User: The target is a YCII-related domain-containing protein from the yeast family Saccharomycetaceae, and the binder is a nanobody.

Target sequence: MSEYVVVIKDHAGAEKLREQHGPEHFGNIPPLVDAGIVVCGGAMFNEEGSPVGSHIQIVADSREQVLEMLKKDVFARENVWDLESAIIYKFDCAVRKPM

Starting nanobody: EVQLVESGGGLVQPGGSLRLSCAASGRTLGDSNMAWFRQAPGQEREFVAGIVAFNDYTLYADSVRGRFTNSRDNSKNTLYLQMNSLRAEDTAVYYCAAYDPKKGGSLLDPNGLHYWGQGTLVTVSS

Predicted starting complex, target first:
């Protein structure tokens, strides 16, 4: 298994959908953290302070498995995320420090 | 709404094996993150094994890693715990539990799980 860095944009105008589905999205994260599958994640913001997407670091066997995980997320199912925008690379983490 | 029933406990000698089952009703197990916990007399409930709904990835407490195998059969709506190389310190009541994402919590903390079975007793004694 390898760690992957993911950057994925929201669809234009998805701010209300992100707010609506946020609780389910975040409610599904703790088991993935417990399993060591999600090791970092959060919302990304533009310079005006509005959410525009998500950053996630995922431990998986392949890029294909990462895409499968993204597709199962409520943000993908409810068209918050623009899956076509996803940037996914293997990541060799050199530094990880809690804030 | 969700009901979980454990079975398969019993008396076994050290080095022996048991297979526990957790039958679910009211909800499909394939959509649920689940865990096994155990409680020995005078102890808090402790995490034994978990299964993540996303990809059926399994986690284990260090004390059982390599001896216990957690698995799921979605056609029977049943979670299994195969326990091998049993030791006296494995003696406990074993519970299965299910996570509800609408409530949040943790797979590793008994207070973070939302549906519990009644338990099945495992006794390891020579």
């Amino acid at each position: 298994m390898s760690e992957y860095v993911v950057v994925i944009k929201d669809h234009a105008g998805a701010e209300k959908l992100r707010e609506q589905h946020g609780p389910e999205h975040f409610g599904n994260i703790p088991p993935l953290v417990d399993a060591g599958i999600v090791v970092c994640g959060g919302a990304m913001f533009n310079e005006e302070g509005s959410p525009v997407g998500s950053h996630i670091q995922i431990v998986a066997d392949s890029r294909e498995q990462v895409l499968e995980m993204l597709k199962k997320d409520v943000f993908a199912r409810e068209n918050v995320w623009d899956l076509e925008s996803a940037i996914i690379y293997k990541f060799d983490c050199a530094v990880r420090k809690p804030m | 709404e969700v009901q979980l029933v454990e079975s398969g406990g019993g008396l076994v000698q050290p080095g022996g094996s048991l297979r526990l089952s957790c039958a679910a009703s009211g909800r499909t197990l394939g959509d649920s993150n689940m865990a096994w916990f155990r409680q020995a007399p005078g102890q808090e409930r402790e995490f034994v094994a978990g299964i993540v709904a996303f990809n059926d990835y399994t986690l284990y407490a260090d004390s059982v890693r390599g001896r216990f195998t957690n698995s799921r059969d979605n056609s029977k709506n049943t979670l299994y715990l195969q326990m091998n190389s049993l030791r006296a310190e494995d003696t406990a009541v074993y519970y299965c539990a299910a996570y509800d994402p609408k409530k949040g919590g943790s797979l590793l903390d008994p207070n973070g799980l939302h549906y519990w079975g009644q338990g099945t007793l495992v006794t390891v004694s020579s």

What is the site like?

Expert: It is mostly helical, taking in target residues between P23 and A35, along with M69, K72, R77 and the loop residue I37. Numbering runs sequentially along each chain, without an antibody scheme. All structures and binding effects here are computed, not measured, and may be mistaken.

User: The starting design is the incumbent, the best so far. What does V to T at position 52, in its CDR2, do?

Expert: Predicted affinity falls. Threonine keeps valine's branched shape but replaces a methyl with a hydroxyl. Neither design has a reliable placement on the target, so contacts cannot explain the loss.

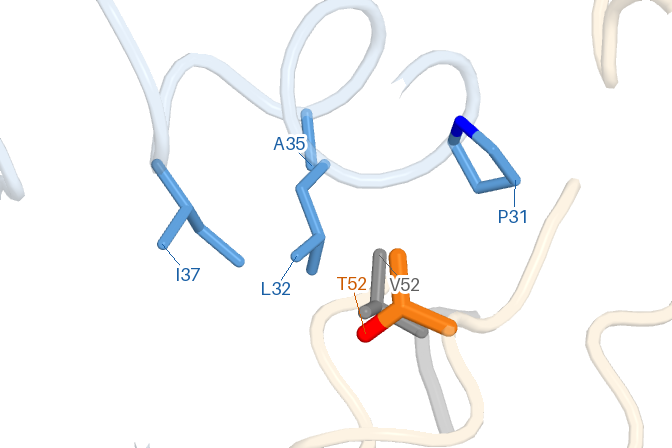
V to T at position 52, with the old side chain gray, the new one orange, and target P31, L32, A35 and I37 blue. In every panel, a dashed line is a polar contact in that particular model; the discussion ignores those that don't recur across predictions.

User: What if that mutation comes with F to E at position 54 in CDR2, plus P to S at position 101 and L to K at position 107 in CDR3?

Expert: This variant is predicted to bind worse. All four mutations make the loops more polar, but the binding arrangement remains uncertain, and none can be blamed individually.

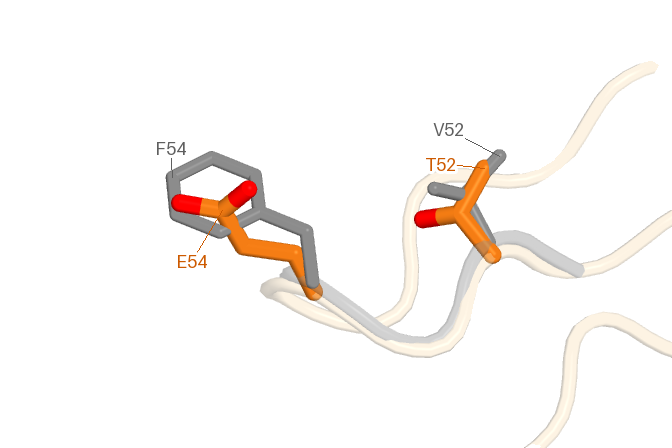
F to E at position 54 and V to T at position 52, with the old binder laid onto the new pose and no target residue near enough to draw.

User: And L to G at position 107 alone?

Expert: The predicted effect is negative, so the starting design stays. Glycine removes a hydrophobic side chain and may loosen CDR3, though there is no trustworthy pose to support that explanation.

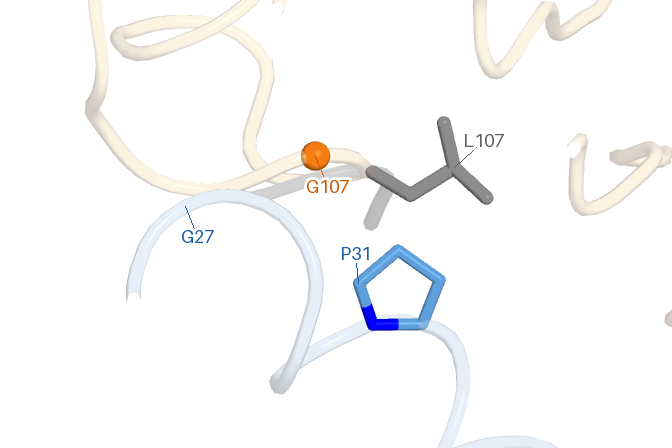
L to G at position 107 near target G27 and P31, with the old binder laid onto the new pose.

User: How about N to S at position 33 in CDR1, Y to F at position 57 in CDR2, P to E at position 101 and L to I at position 107?

Expert: Predicted affinity rises, and this becomes the incumbent. A well-defined pose now appears. Binder S33 rests on target P31, F57 on target A35 and I37, and E101 on target G27 and N28. Binder I107 lies against target P31 and D34, and also forms a backbone hydrogen bond with D34. Losing the hydroxyl at 57 plausibly suits its nonpolar neighbours, but the gain belongs to the four mutations as a group.

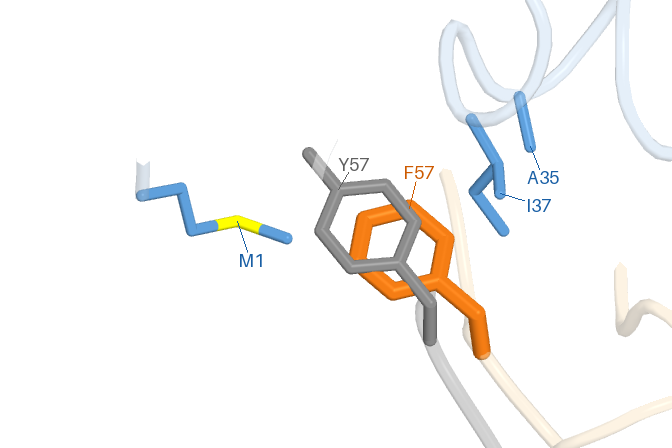
Y to F at position 57, with target M1, A35 and I37.

User: From there, what does F to M at position 54 do?

Expert: Predicted affinity is essentially unchanged, and F54 stays. Both side chains contact target L32, M69 and K72, so a flexible hydrophobic chain seems able to stand in for the ring here. M54 adds a backbone hydrogen bond to K72 with no evident net benefit.

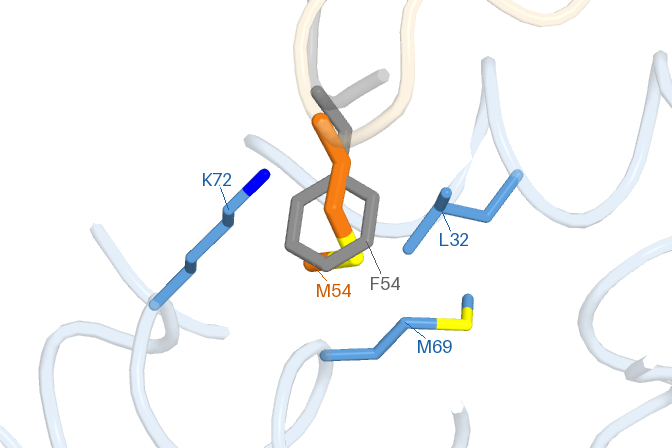
F to M at position 54, with target L32, M69 and K72.

User: What about S to D at position 106, in CDR3?

Expert: The variant is predicted to bind far worse. Binder S106 hydrogen-bonds to target D34, and with aspartate the complex no longer has a dependable pose. A likely reason is that a hydrogen-bond donor becomes a negative charge facing another negative charge.

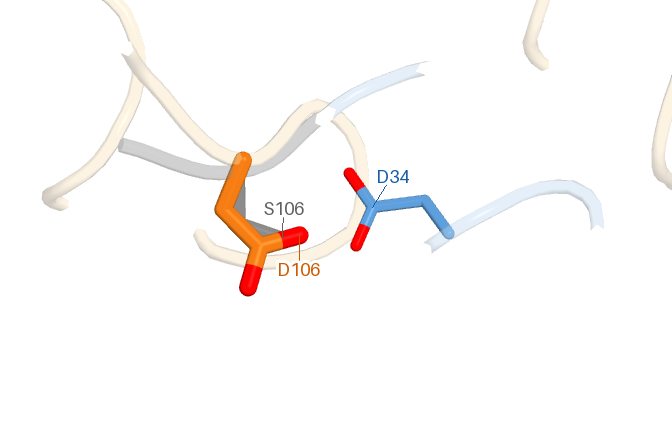
S to D at position 106 beside target D34, with the variant laid onto the earlier pose.

User: And E to D at position 101?

Expert: Predicted affinity falls. Binder E101 lies against target G27 and N28, whereas the aspartate variant cannot be placed reliably. The charge is the same but the chain is one carbon shorter, which suggests that reach matters.

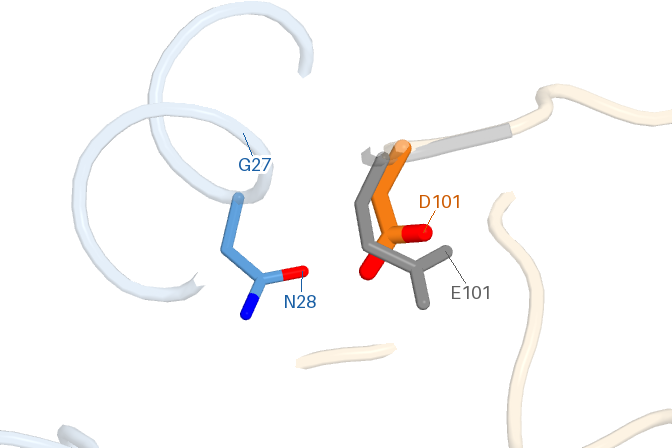
E to D at position 101, with target G27 and N28.

User: How does S to V at position 106 fare?

Expert: The predicted effect is strongly negative. Valine cannot make serine's side-chain hydrogen bond to target D34, and the pose becomes uncertain. Since valine is neutral, repulsion alone cannot explain this position's sensitivity. The missing hydroxyl or the added bulk probably matters.

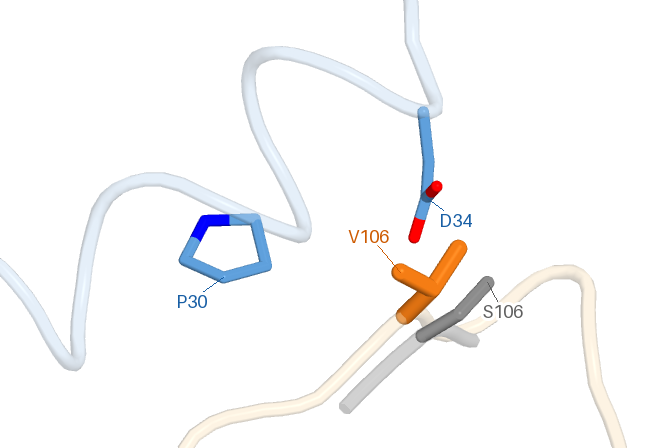
S to V at position 106 near target P30 and D34, with the variant laid onto the earlier pose.

User: What happens with F to I at position 57?

Expert: This variant is predicted to bind better and takes over as incumbent. Where phenylalanine touches target A35 and I37, isoleucine keeps only I37. Elsewhere, binder F54 leaves target L32, M69 and K72 for R77, and binder L59 gains contact with target D34. The benefit may come from this resettling of CDR2 more than from isoleucine's own contact.

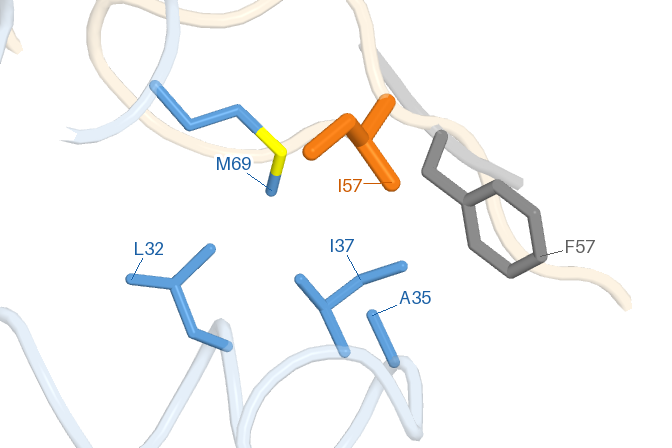
F to I at position 57, with target L32, A35, I37 and M69.

User: What about M to N at position 34, in CDR1, together with V to T at position 52?

Expert: The predicted effect is positive, and both are carried forward. Binder residue 34 has no consistent target contact before or after, and T52 sits against target P31 and L32 just as valine does. The new contacts are elsewhere: binder N55 meets target M69, and binder E101 reaches target E24. An indirect adjustment of the loops is plausible. Threonine alone is unfavorable in the starting design, so either its effect depends on context or N34 outweighs it.

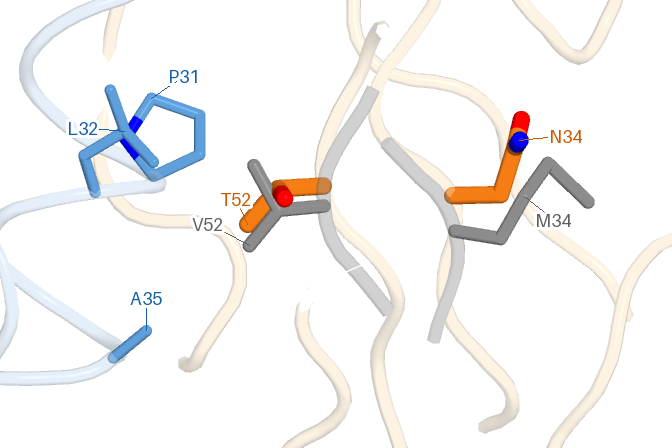
V to T at position 52 and M to N at position 34, with target P31, L32 and A35.

User: And F to H at position 54 with Y to W at position 99, in CDR3?

Expert: Predicted affinity falls sharply. Binder residue 54 trades its contact with target R77 for K72. Binder W99 still touches target P31 but lacks tyrosine's hydrogen bond to the backbone of target G27. The more polar ring at 54, the bulkier ring at 99, or both could be responsible.

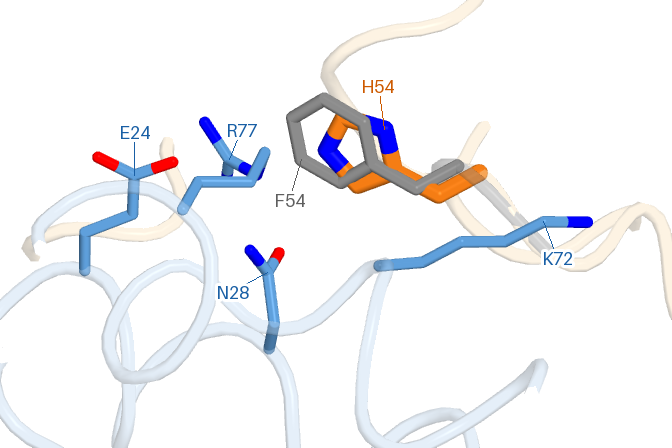
F to H at position 54, with target E24, N28, K72 and R77.

User: What does F to M at position 54 do in this incumbent?

Expert: Here it is predicted to bind far worse. Binder F54 rests against target R77, while methionine only grazes K72 and R77. The same mutation is neutral when the residue faces target L32, M69 and K72. Methionine apparently serves in that more hydrophobic setting, whereas a flat aromatic ring may fit better against arginine.

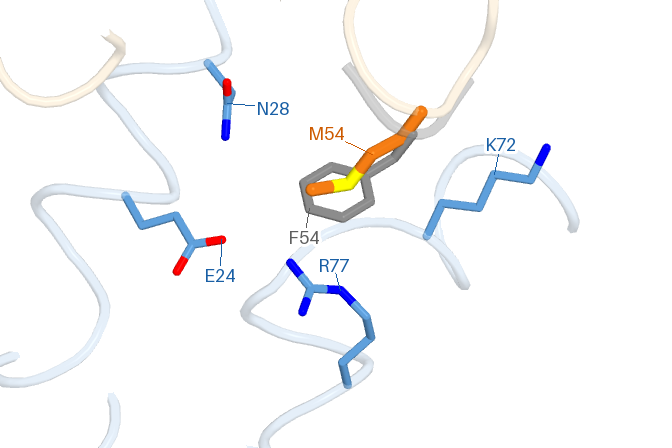
F to M at position 54, with target E24, N28, K72 and R77.

User: What about going back, I to F at position 57?

Expert: The predicted effect is about neutral, so I57 stays. Phenylalanine keeps the contact with target I37 and adds L32 and M69, yet touching more surface brings no gain. Isoleucine's earlier advantage seems to depend on the surrounding sequence.

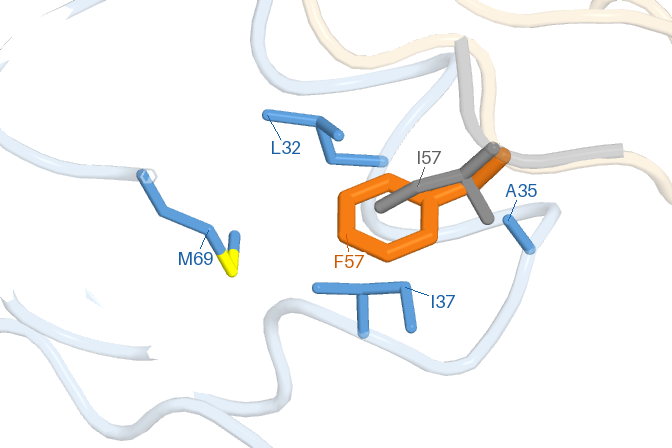
I to F at position 57, with target L32, A35, I37 and M69.

User: How do N to I at position 55 and L to I at position 59, both in CDR2, fare?

Expert: Together they are predicted to bind worse. Binder I55 extends asparagine's contact with target M69 to L32 and K72, while I59 meets target D34 and A35 as leucine does. These contacts do not explain the loss. Branching close to the backbone might strain the loop, but neither mutation is isolated.

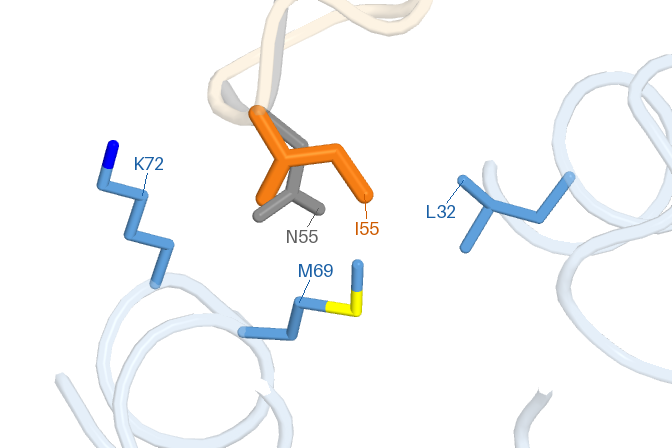
N to I at position 55, with target L32, M69 and K72.

User: And Y to Q at position 99?

Expert: Predicted affinity rises, making this the incumbent. Tyrosine leans on target P31 and hydrogen-bonds to the backbone of G27, while glutamine only brushes G27, N28 and P31. Binder E101 also loses target G27 and N28, and binder I107 stops packing against target D34. These losses do not account for the gain, though a slimmer side chain might let CDR3 settle more comfortably.

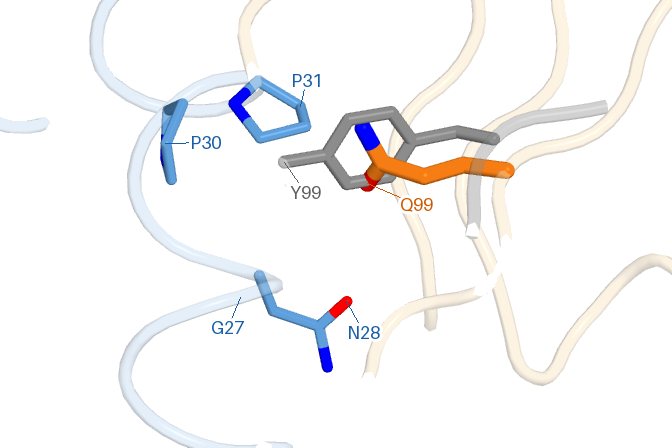
Y to Q at position 99, with target G27, N28, P30 and P31.

User: What does S to H at position 106 do?

Expert: Predicted affinity falls steeply. Serine's hydrogen bond to target D34 gives way to a complex with no credible pose. Histidine can donate hydrogen bonds too, so its ring is probably too large or badly oriented for this spot.

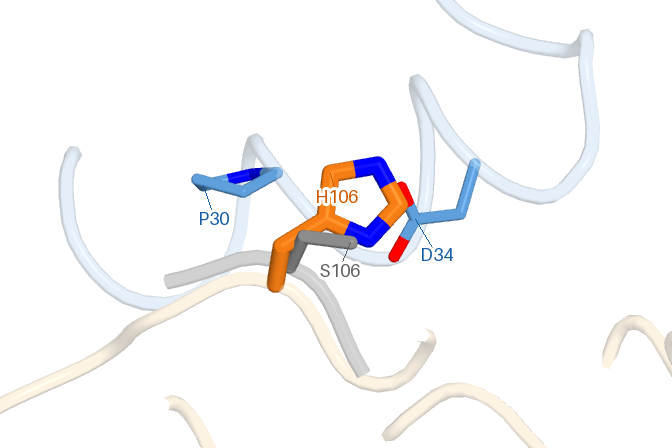
S to H at position 106 near target P30 and D34, with the variant laid onto the earlier pose.

User: And T to N at position 52?

Expert: The predicted effect is large and negative. Binder T52 nestles against target P31 and L32, while the asparagine variant has no reliable placement. Valine and threonine both make those contacts, which suggests that their compact branched shape and methyl group suit this nonpolar surface.

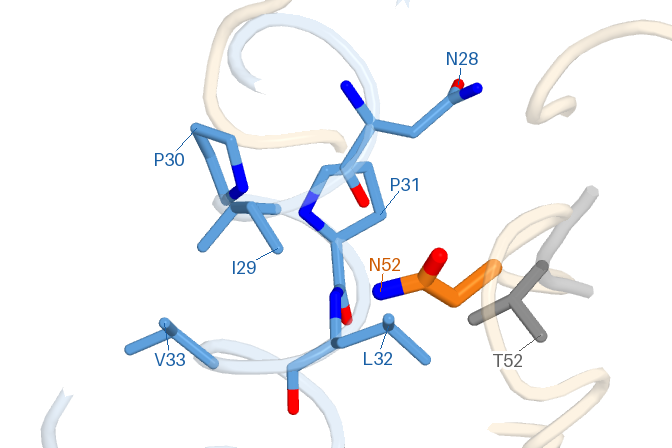
T to N at position 52 near target N28, I29, P30, P31, L32 and V33, with the variant laid onto the earlier pose.

User: Which design is best overall?

Expert: It is the incumbent that gains Q99, which also differs from the start by S33, N34, T52, I57, E101 and I107. It is predicted to bind far better than the starting design, with a confidently modelled interface.

Final sequence: EVQLVESGGGLVQPGGSLRLSCAASGRTLGDSSNAWFRQAPGQEREFVAGITAFNDITLYADSVRGRFTNSRDNSKNTLYLQMNSLRAEDTAVYYCAAQDEKKGGSILDPNGLHYWGQGTLVTVSS

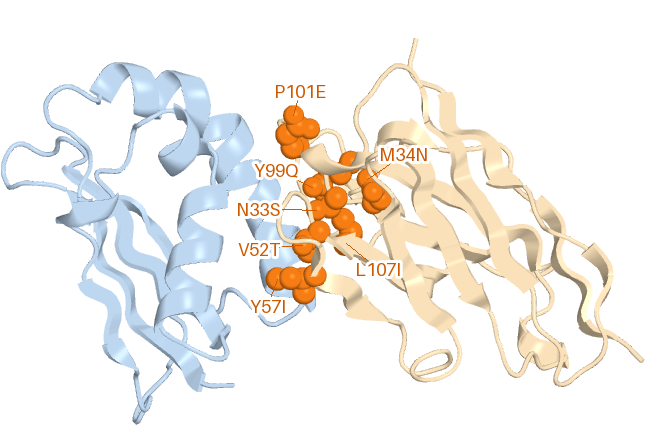
The whole final complex, with the target pale blue, the binder pale orange, and side chains that differ from the start as orange spheres.

User: What does this target want from a binder?

Expert: The predictions favor hydrogen bonding to target D34, surrounded by close packing. Binder S106 and the backbone interaction at I107 supply the bonds, while L59 and L108 flank the aspartate. Serine is the clear preference at 106, where aspartate, valine and histidine all carry heavy predicted costs.

Over target P31 and L32, the favored design uses small or branched side chains: S33, T52 and I107. Asparagine at 52 is best avoided. Binder position 57 suits a hydrophobic residue against target I37, either isoleucine or phenylalanine, and position 54 favors phenylalanine over methionine once it faces target R77. Binder N55 covers target M69, and changing both it and L59 to isoleucine is disfavored.

In CDR3, the predictions prefer glutamine to tyrosine at 99 and glutamate to aspartate at 101, with K102 resting on target P23. Binder E101 ends up close to the like-charged target E24, so its charge may not be ideal. Throughout, the predictions appear to favor side chains that fit the current pose, and extra contact alone is a poor guide.